# Reshaping a minibinder against a DUF1292 protein

The target is a DUF1292 domain-containing protein from Lachnospiraceae, possibly just one domain of it. Its binding site consists mostly of β-strands, where exposed backbone and hydrophobic side chains lie among acidic residues.

Target sequence: MDSNLIVLTDQDGNSVRFELLDIVEYKEDEYAVLYPADGGDDEPVHILRIISENLDVNEAEFEGLDDDELIDTIYQIFRERNDLDD

Starting minibinder, 68 residues: SLPDPFGERKRKGHRLDVEVEPLEEDPEEGWSLHLVYVYEYDENDRLVDTYVFLLFVDGNRYIVRRLN

Predicted complex (target, then binder):
């Protein structure tokens, strides 16, 4: 993809546009760190597991996470890689 | 400081607008398929780009394909 723009649906059925901030590798899996593209400065990042990619057709498969400890771990790796202070 | 995820587009003053068209859904199987249009406008409200995505949702799994 020429842009980092990804569109997903929230639990209410609303479409939310995300920008891909980073891809984090952890224990042989890859995780997308996403930020709402229309979000202000205080929106939380969203973390999804990358299941597969097919670059021939610009396609990616993601899986939502429900493991708070895993989410926190990925978030801390993202922060360290990007030198963030919050 | 945080990375600025909206930086270049916000610095240019561009605005994005989203339109979703449902294509197909199966409530019994619990999946849905959407066609998603994202329109980018410059600071003079002129359309400068259009992004088209196919979005498949099945529970907590998502398949996204950019069509253009």
């Amino acid at each position: 993809m020429d842009s980092n723009l990804i569109v997903l649906t929230d639990q209410d059925g609303n479409s939310v546009r995300f920008e891909l901030l980073d891809i984090v590798e952890y224990k042989e899996d890859e995780y997308a760190v996403l930020y709402p593209a229309d979000g202000g400065d205080d929106e939380p990042v969203h973390i999804l597991r990358i299941i597969s990619e097919n670059l021939d057709v610009n396609e990616a498969e993601f899986e939502g996470l429900d493991d708070d400890e895993l989410i926190d771990t990925i978030y801390q790796i993202f922060r360290e890689r990007n030198d963030l202070d919050d | 400081s945080l990375p600025d995820p909206f930086g270049e587009r916000k610095r240019k003053g561009h605005r994005l607008d989203v339109e979703v068209e449902p294509l197909e859904e199966d409530p019994e199987e619990g999946w849905s398929l959407h066609l998603v249009y994202v329109y980018e406008y410059d600071e003079n409200d002129r359309l400068v780009d259009t992004y088209v995505f196919l979005l498949f949702v099945d529970g907590n799994r998502y398949i996204v394909r950019r069509l253009n």

All structures here, and all judgments of whether binding rises, falls or holds, come from computation rather than measurement.

At the start, the binder's fifth strand pairs with the target's backbone at N58, A60 and F62, while its third and fourth strands cover target L5, V7 and L8. Each step makes substitutions in the incumbent, the best binder so far.

## Step 1: Y51F/R61H/I63D

Binder Y51, in the fourth strand, rests on target L5. In the fifth, R61 forms a salt bridge with target E61, and I63 lies against target E59 and E61. The modelled interface deteriorates sharply, leaving no reliable pose. Removing a positive charge and adding a negative one beside glutamates is a plausible cause.

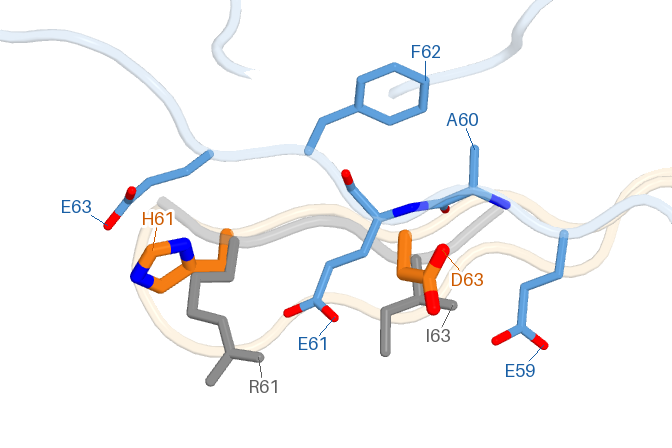
R61H/I63D overlaid on the incumbent's pose near target E59 and E61, with old side chains gray, new ones orange and target residues blue. Here and below, any dashes link polar atoms that lie close in one sampled model; a bond that most other predictions lack is treated as absent in the text.

## Step 2: V57S/R61L

Binder V57, in the fourth strand, grazes target T9, while R61 pairs with target E61. The predicted loss is large, and the binder cannot be placed with confidence. Leucine cannot form the salt bridge, though serine may also weaken the binder's strand.

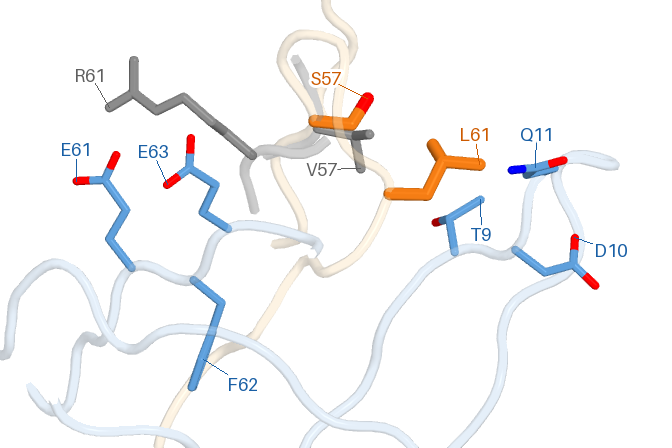
V57S/R61L overlaid on the incumbent's pose near target T9 and E61.

## Step 3: R61P/I63V

These substitutions alter the binder side chains facing target E59 and E61. A large predicted loss follows, with no dependable pose. Proline removes both a charge and a backbone NH, so it probably disturbs the pairing strand.

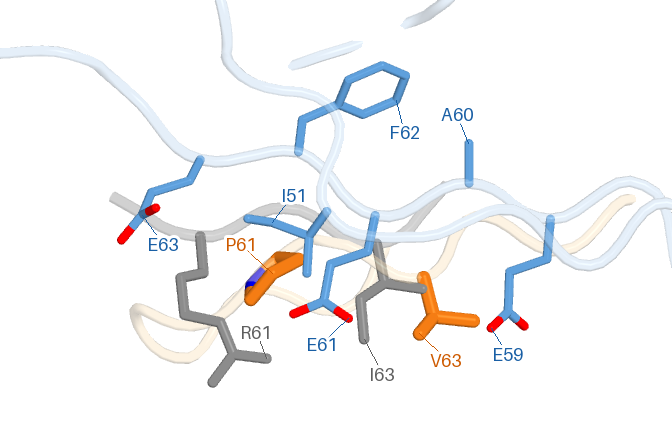
R61P/I63V overlaid on the incumbent's pose beside target E59 through E63.

## Step 4: N60H/Y62E

Binder loop residue N60 hydrogen-bonds to the backbone of target G64. Binder Y62 covers target L8 and F62 and pairs with the latter's backbone. The modelled interface deteriorates severely, and no clear pose emerges. Glutamate is likely a poor match for a hydrophobic patch on an acidic protein.

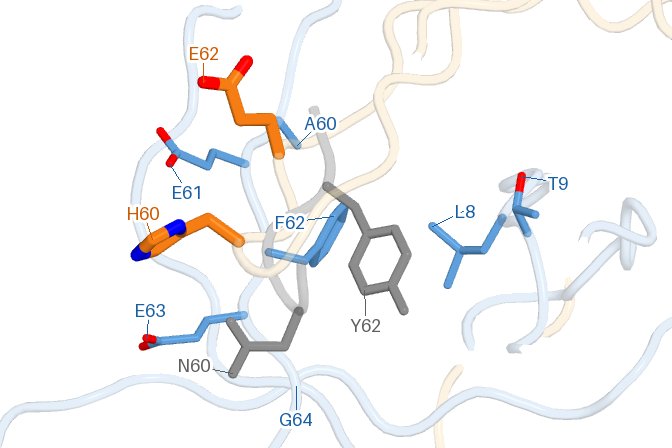
N60H/Y62E overlaid on the incumbent's pose near target L8, F62 and G64.

## Step 5: N60Q/R61L/Y62Q

This run of binder residues meets target G64, E61 and the L8 and F62 patch, respectively. The result is a large predicted loss and an uncertain placement. Giving up the salt bridge and the aromatic ring together may leave the strand pairing too little support.

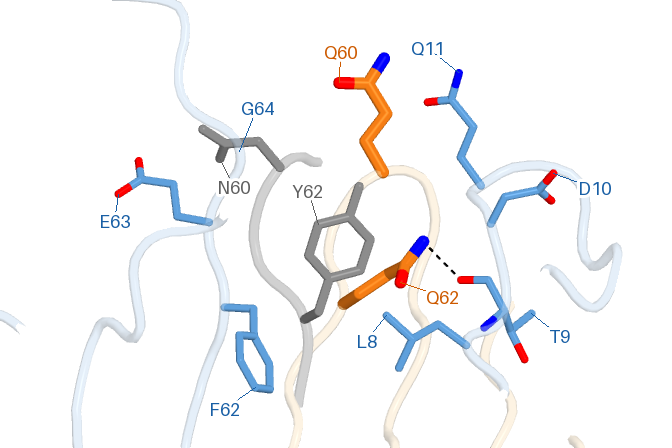
N60Q and Y62Q with target L8, F62 and G64.

## Step 6: F6L/Y62A

Binder F6, in the N-terminal loop, touches target Y35, and Y62 covers target L8 and F62. The modelled interface deteriorates, although a pose survives. Binder L6 still reaches target Y35, and A62 keeps the backbone pairing but loses the side-chain packing. That lost packing is the likelier cost, despite new contacts elsewhere with target V7 and G39.

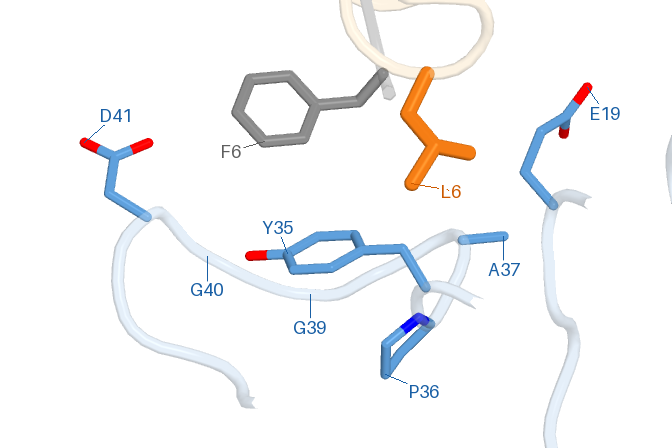
F6L with target Y35 and its neighbours.

## Step 7: N60H/V64L

Binder N60 bonds to target G64, while V64 pairs with target A60 and leans on target F62. The predicted loss is large, with no trustworthy pose. Leucine may fit the strand less well than β-branched valine, or histidine may upset the loop.

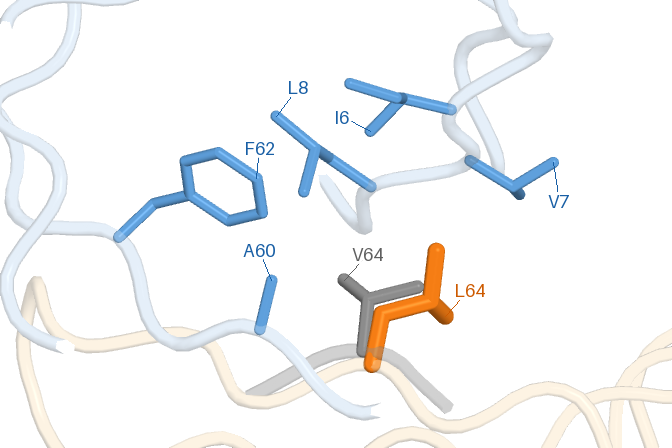
V64L near target I6, A60 and F62.

## Step 8: L16F/I63Y

Binder L16, in the second strand, contacts target R17, and I63 lies across target E59 and E61. The modelled interface deteriorates greatly. The rings may be too bulky, but there is no credible pose in which to check.

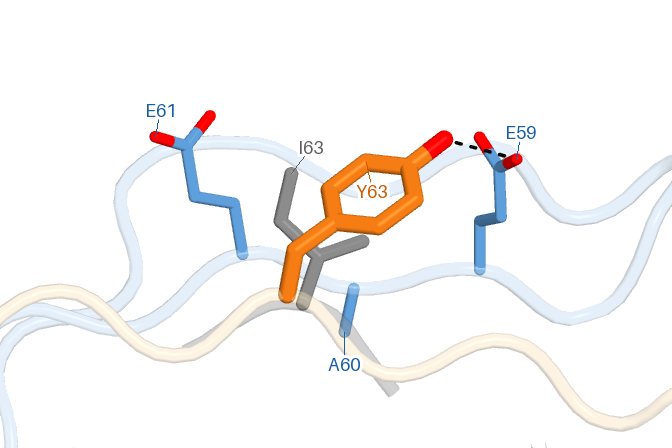
I63Y beside target E59, A60 and E61.

## Step 9: Y62F/V64M

Binder Y62 and V64 both press against target F62. The step brings a large predicted loss and leaves the pose unresolved. Both replacements are nonpolar, which suggests that hydrophobicity alone is insufficient here; valine's shape or tyrosine's hydroxyl may matter.

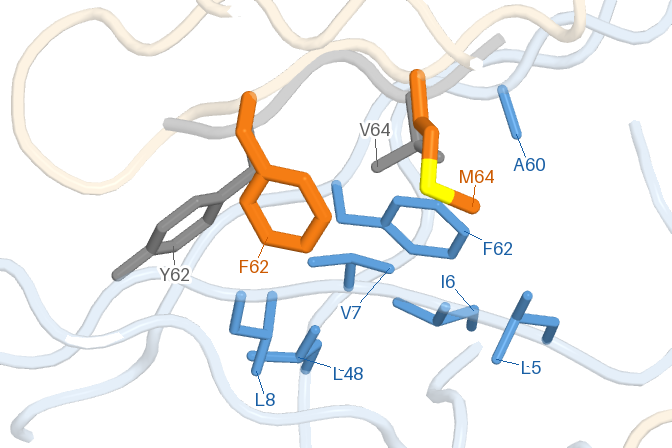
Y62F/V64M among target L8, A60 and F62.

## Step 10: F6Y/L55Q

Binder F6 sits on target Y35, and L55, in the fourth strand, on target L8. The modelled interface improves, and this variant replaces the starting design as incumbent.

Binder Y6 stays on target Y35. Binder Q55 lies against target L8 and T9 and hydrogen-bonds to the backbone of target V7 and T9. Satisfying that strand edge may outweigh the packing lost at target L21 and F62, though neither substitution is tested alone.

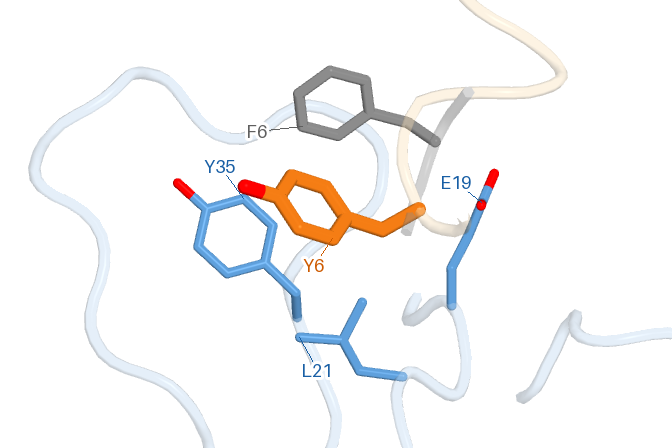
F6Y near target E19, L21 and Y35, with the old binder overlaid on the new pose.

## Step 11: Y6V/E8F/K10L

Binder Y6 contacts target Y35, while first-strand E8 and K10 only brush target E19 and G39. The predicted gain is large, and the variant becomes the incumbent.

The pose shifts. Binder F8 and L10 now pair with the backbone of target L5 and S3, respectively, and both side chains cover target L5. Binder V6 settles against target E59, A60 and F62. The binder thus pairs with the target's N-terminal strand as well, which probably more than repays losing the salt bridge from binder R9 to target E19.

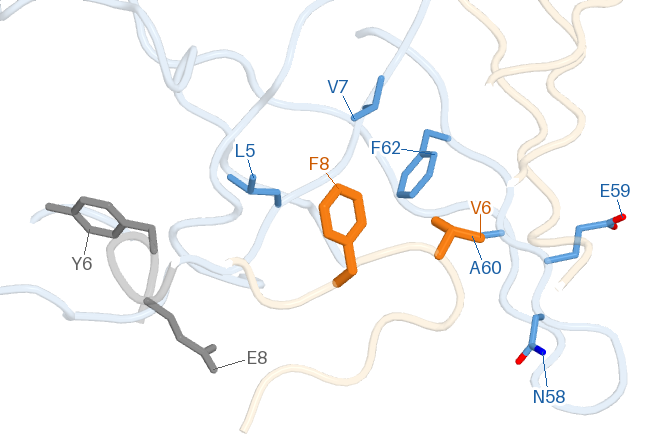
Y6V and E8F near target L5, V7, A60 and F62, with the old binder overlaid on the new pose.

## Step 12: R11N/V18S

Binder loop residue R11 hardly reaches target D2, whereas V18, in the second strand, nestles against target V7 and R17. The outcome is a predicted loss. Binder N11 remains peripheral, and S18 hydrogen-bonds to target S15 and R17. Such bonds compete with water and may be a poor exchange for valine's packing.

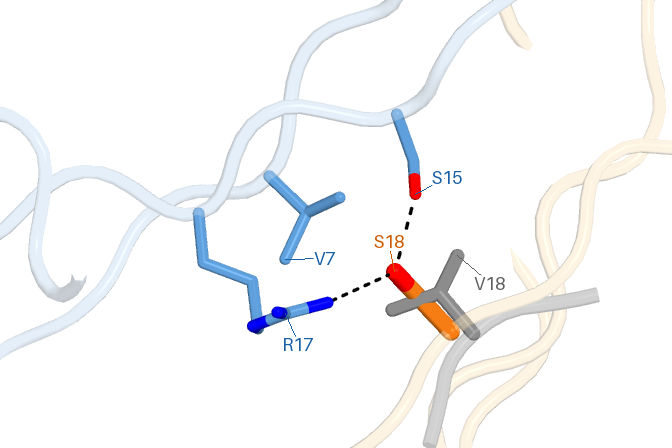
V18S with target V7, S15 and R17.

## Step 13: L10R/R11K/K12G

Binder L10 pairs with target S3 and covers target L5. In the following loop, R11 skims target D2, and K12 touches target M1 and bonds to D2. The modelled interface deteriorates sharply. The pose moves, and none of the new residues holds a steady contact, suggesting that this end of the strand pairing has frayed.

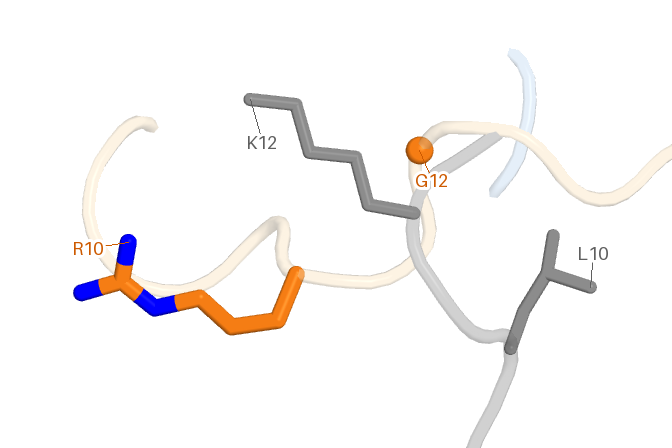
L10R and K12G, with the old binder overlaid on the new pose.

## Step 14: P5E/Q55L

Binder P5 lies against target E53, L55 and N58, while Q55 bonds to target V7 and T9. The modelled interface is essentially unchanged, so the incumbent stays.

Binder E5 sits near the like charge of target E53, and binder L55 keeps its packing without the hydrogen bonds. New contacts from binder L2 to target I6, E53 and F62 may compensate. Glutamine therefore seems dispensable in this setting.

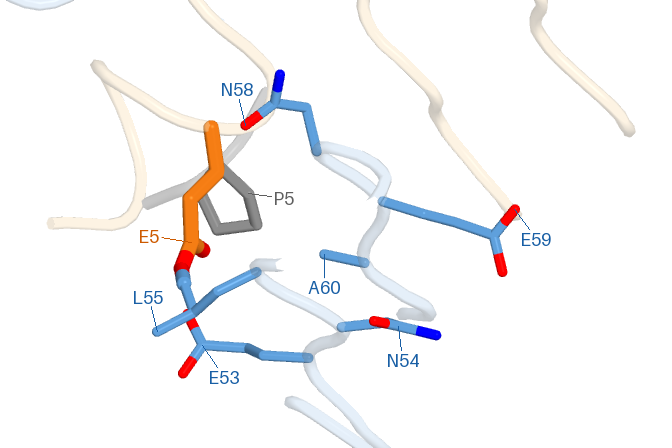
P5E near target E53, L55 and N58.

## Step 15: F8V/Y62H

Binder F8 covers target L5 and V7, and Y62 covers target L8 and F62. Predicted binding holds about level, and the incumbent is retained.

Binder V8 keeps only the backbone pairing with target L5. Binder H62 preserves tyrosine's contacts and adds a hydrogen bond to the backbone of target T9. Either both substitutions are tolerated or their effects cancel.

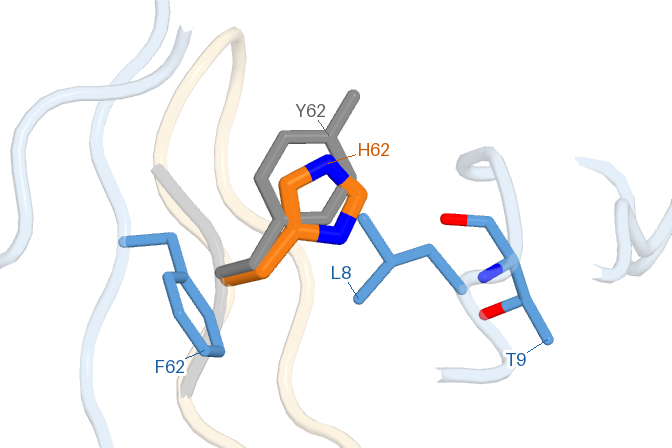
Y62H with target L8, T9 and F62.

## Step 16: G7I/F8V

Binder G7, just before the first strand, makes glancing contact with target L5 and I6. Binder F8 pairs with target L5 and covers it and V7. A predicted gain makes this variant the incumbent.

Binder I7 rests on target N4, and V8 maintains the pairing. The loop trades contacts, with binder P3 reaching target E53 and F62 as binder L2 leaves target L20. The β-branched residues may favor an extended backbone. Since F8V also appears in the neutral step 15, G7I is the likelier contributor, though it is not isolated.

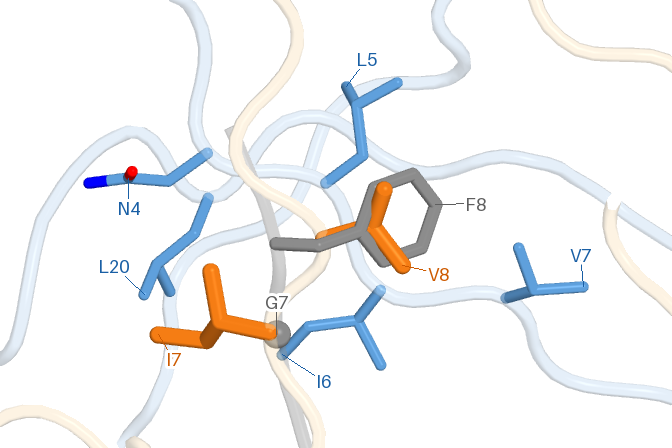
G7I/F8V beside target N4, L5, I6 and V7.

## The resulting design

The best design comes from step 16. It carries F6V/G7I/E8V/K10L/L55Q relative to the start, with a large predicted gain overall and a confidently modelled interface.

Final sequence: SLPDPVIVRLRKGHRLDVEVEPLEEDPEEGWSLHLVYVYEYDENDRLVDTYVFLQFVDGNRYIVRRLN

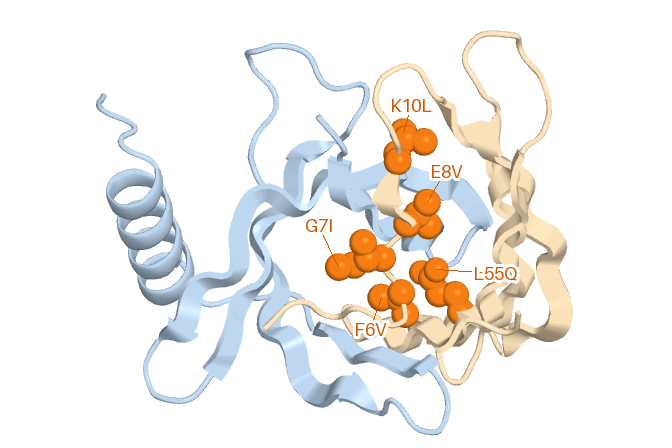
The final complex, with the target pale blue, the binder pale orange and side chains that differ from the start as orange spheres.

## What this target wants from a binder

The predictions favor backbone pairing along two target strands: binder positions 62, 64 and 66 against target F62, A60 and N58, and positions 8 and 10 against target L5 and S3.

Around the binder's fifth strand, they favor keeping N60, a positive R61 opposite target E61, and β-branched I63 and V64. Position 62 suits tyrosine, or apparently histidine, over target L8 and F62. Near the binder's N-terminus, they favor nonpolar residues: valine at 6, isoleucine at 7, valine or phenylalanine at 8 and leucine at 10. Binder V18 suits target V7 and R17, while position 55 accommodates glutamine or leucine.

The changes to avoid are acids at binder 62 or 63, proline or loss of charge at 61, larger side chains at 63 or 64, serine at 18, and disruption of positions 10 to 12. Because the substitutions come in groups, each of these single-position preferences is an inference.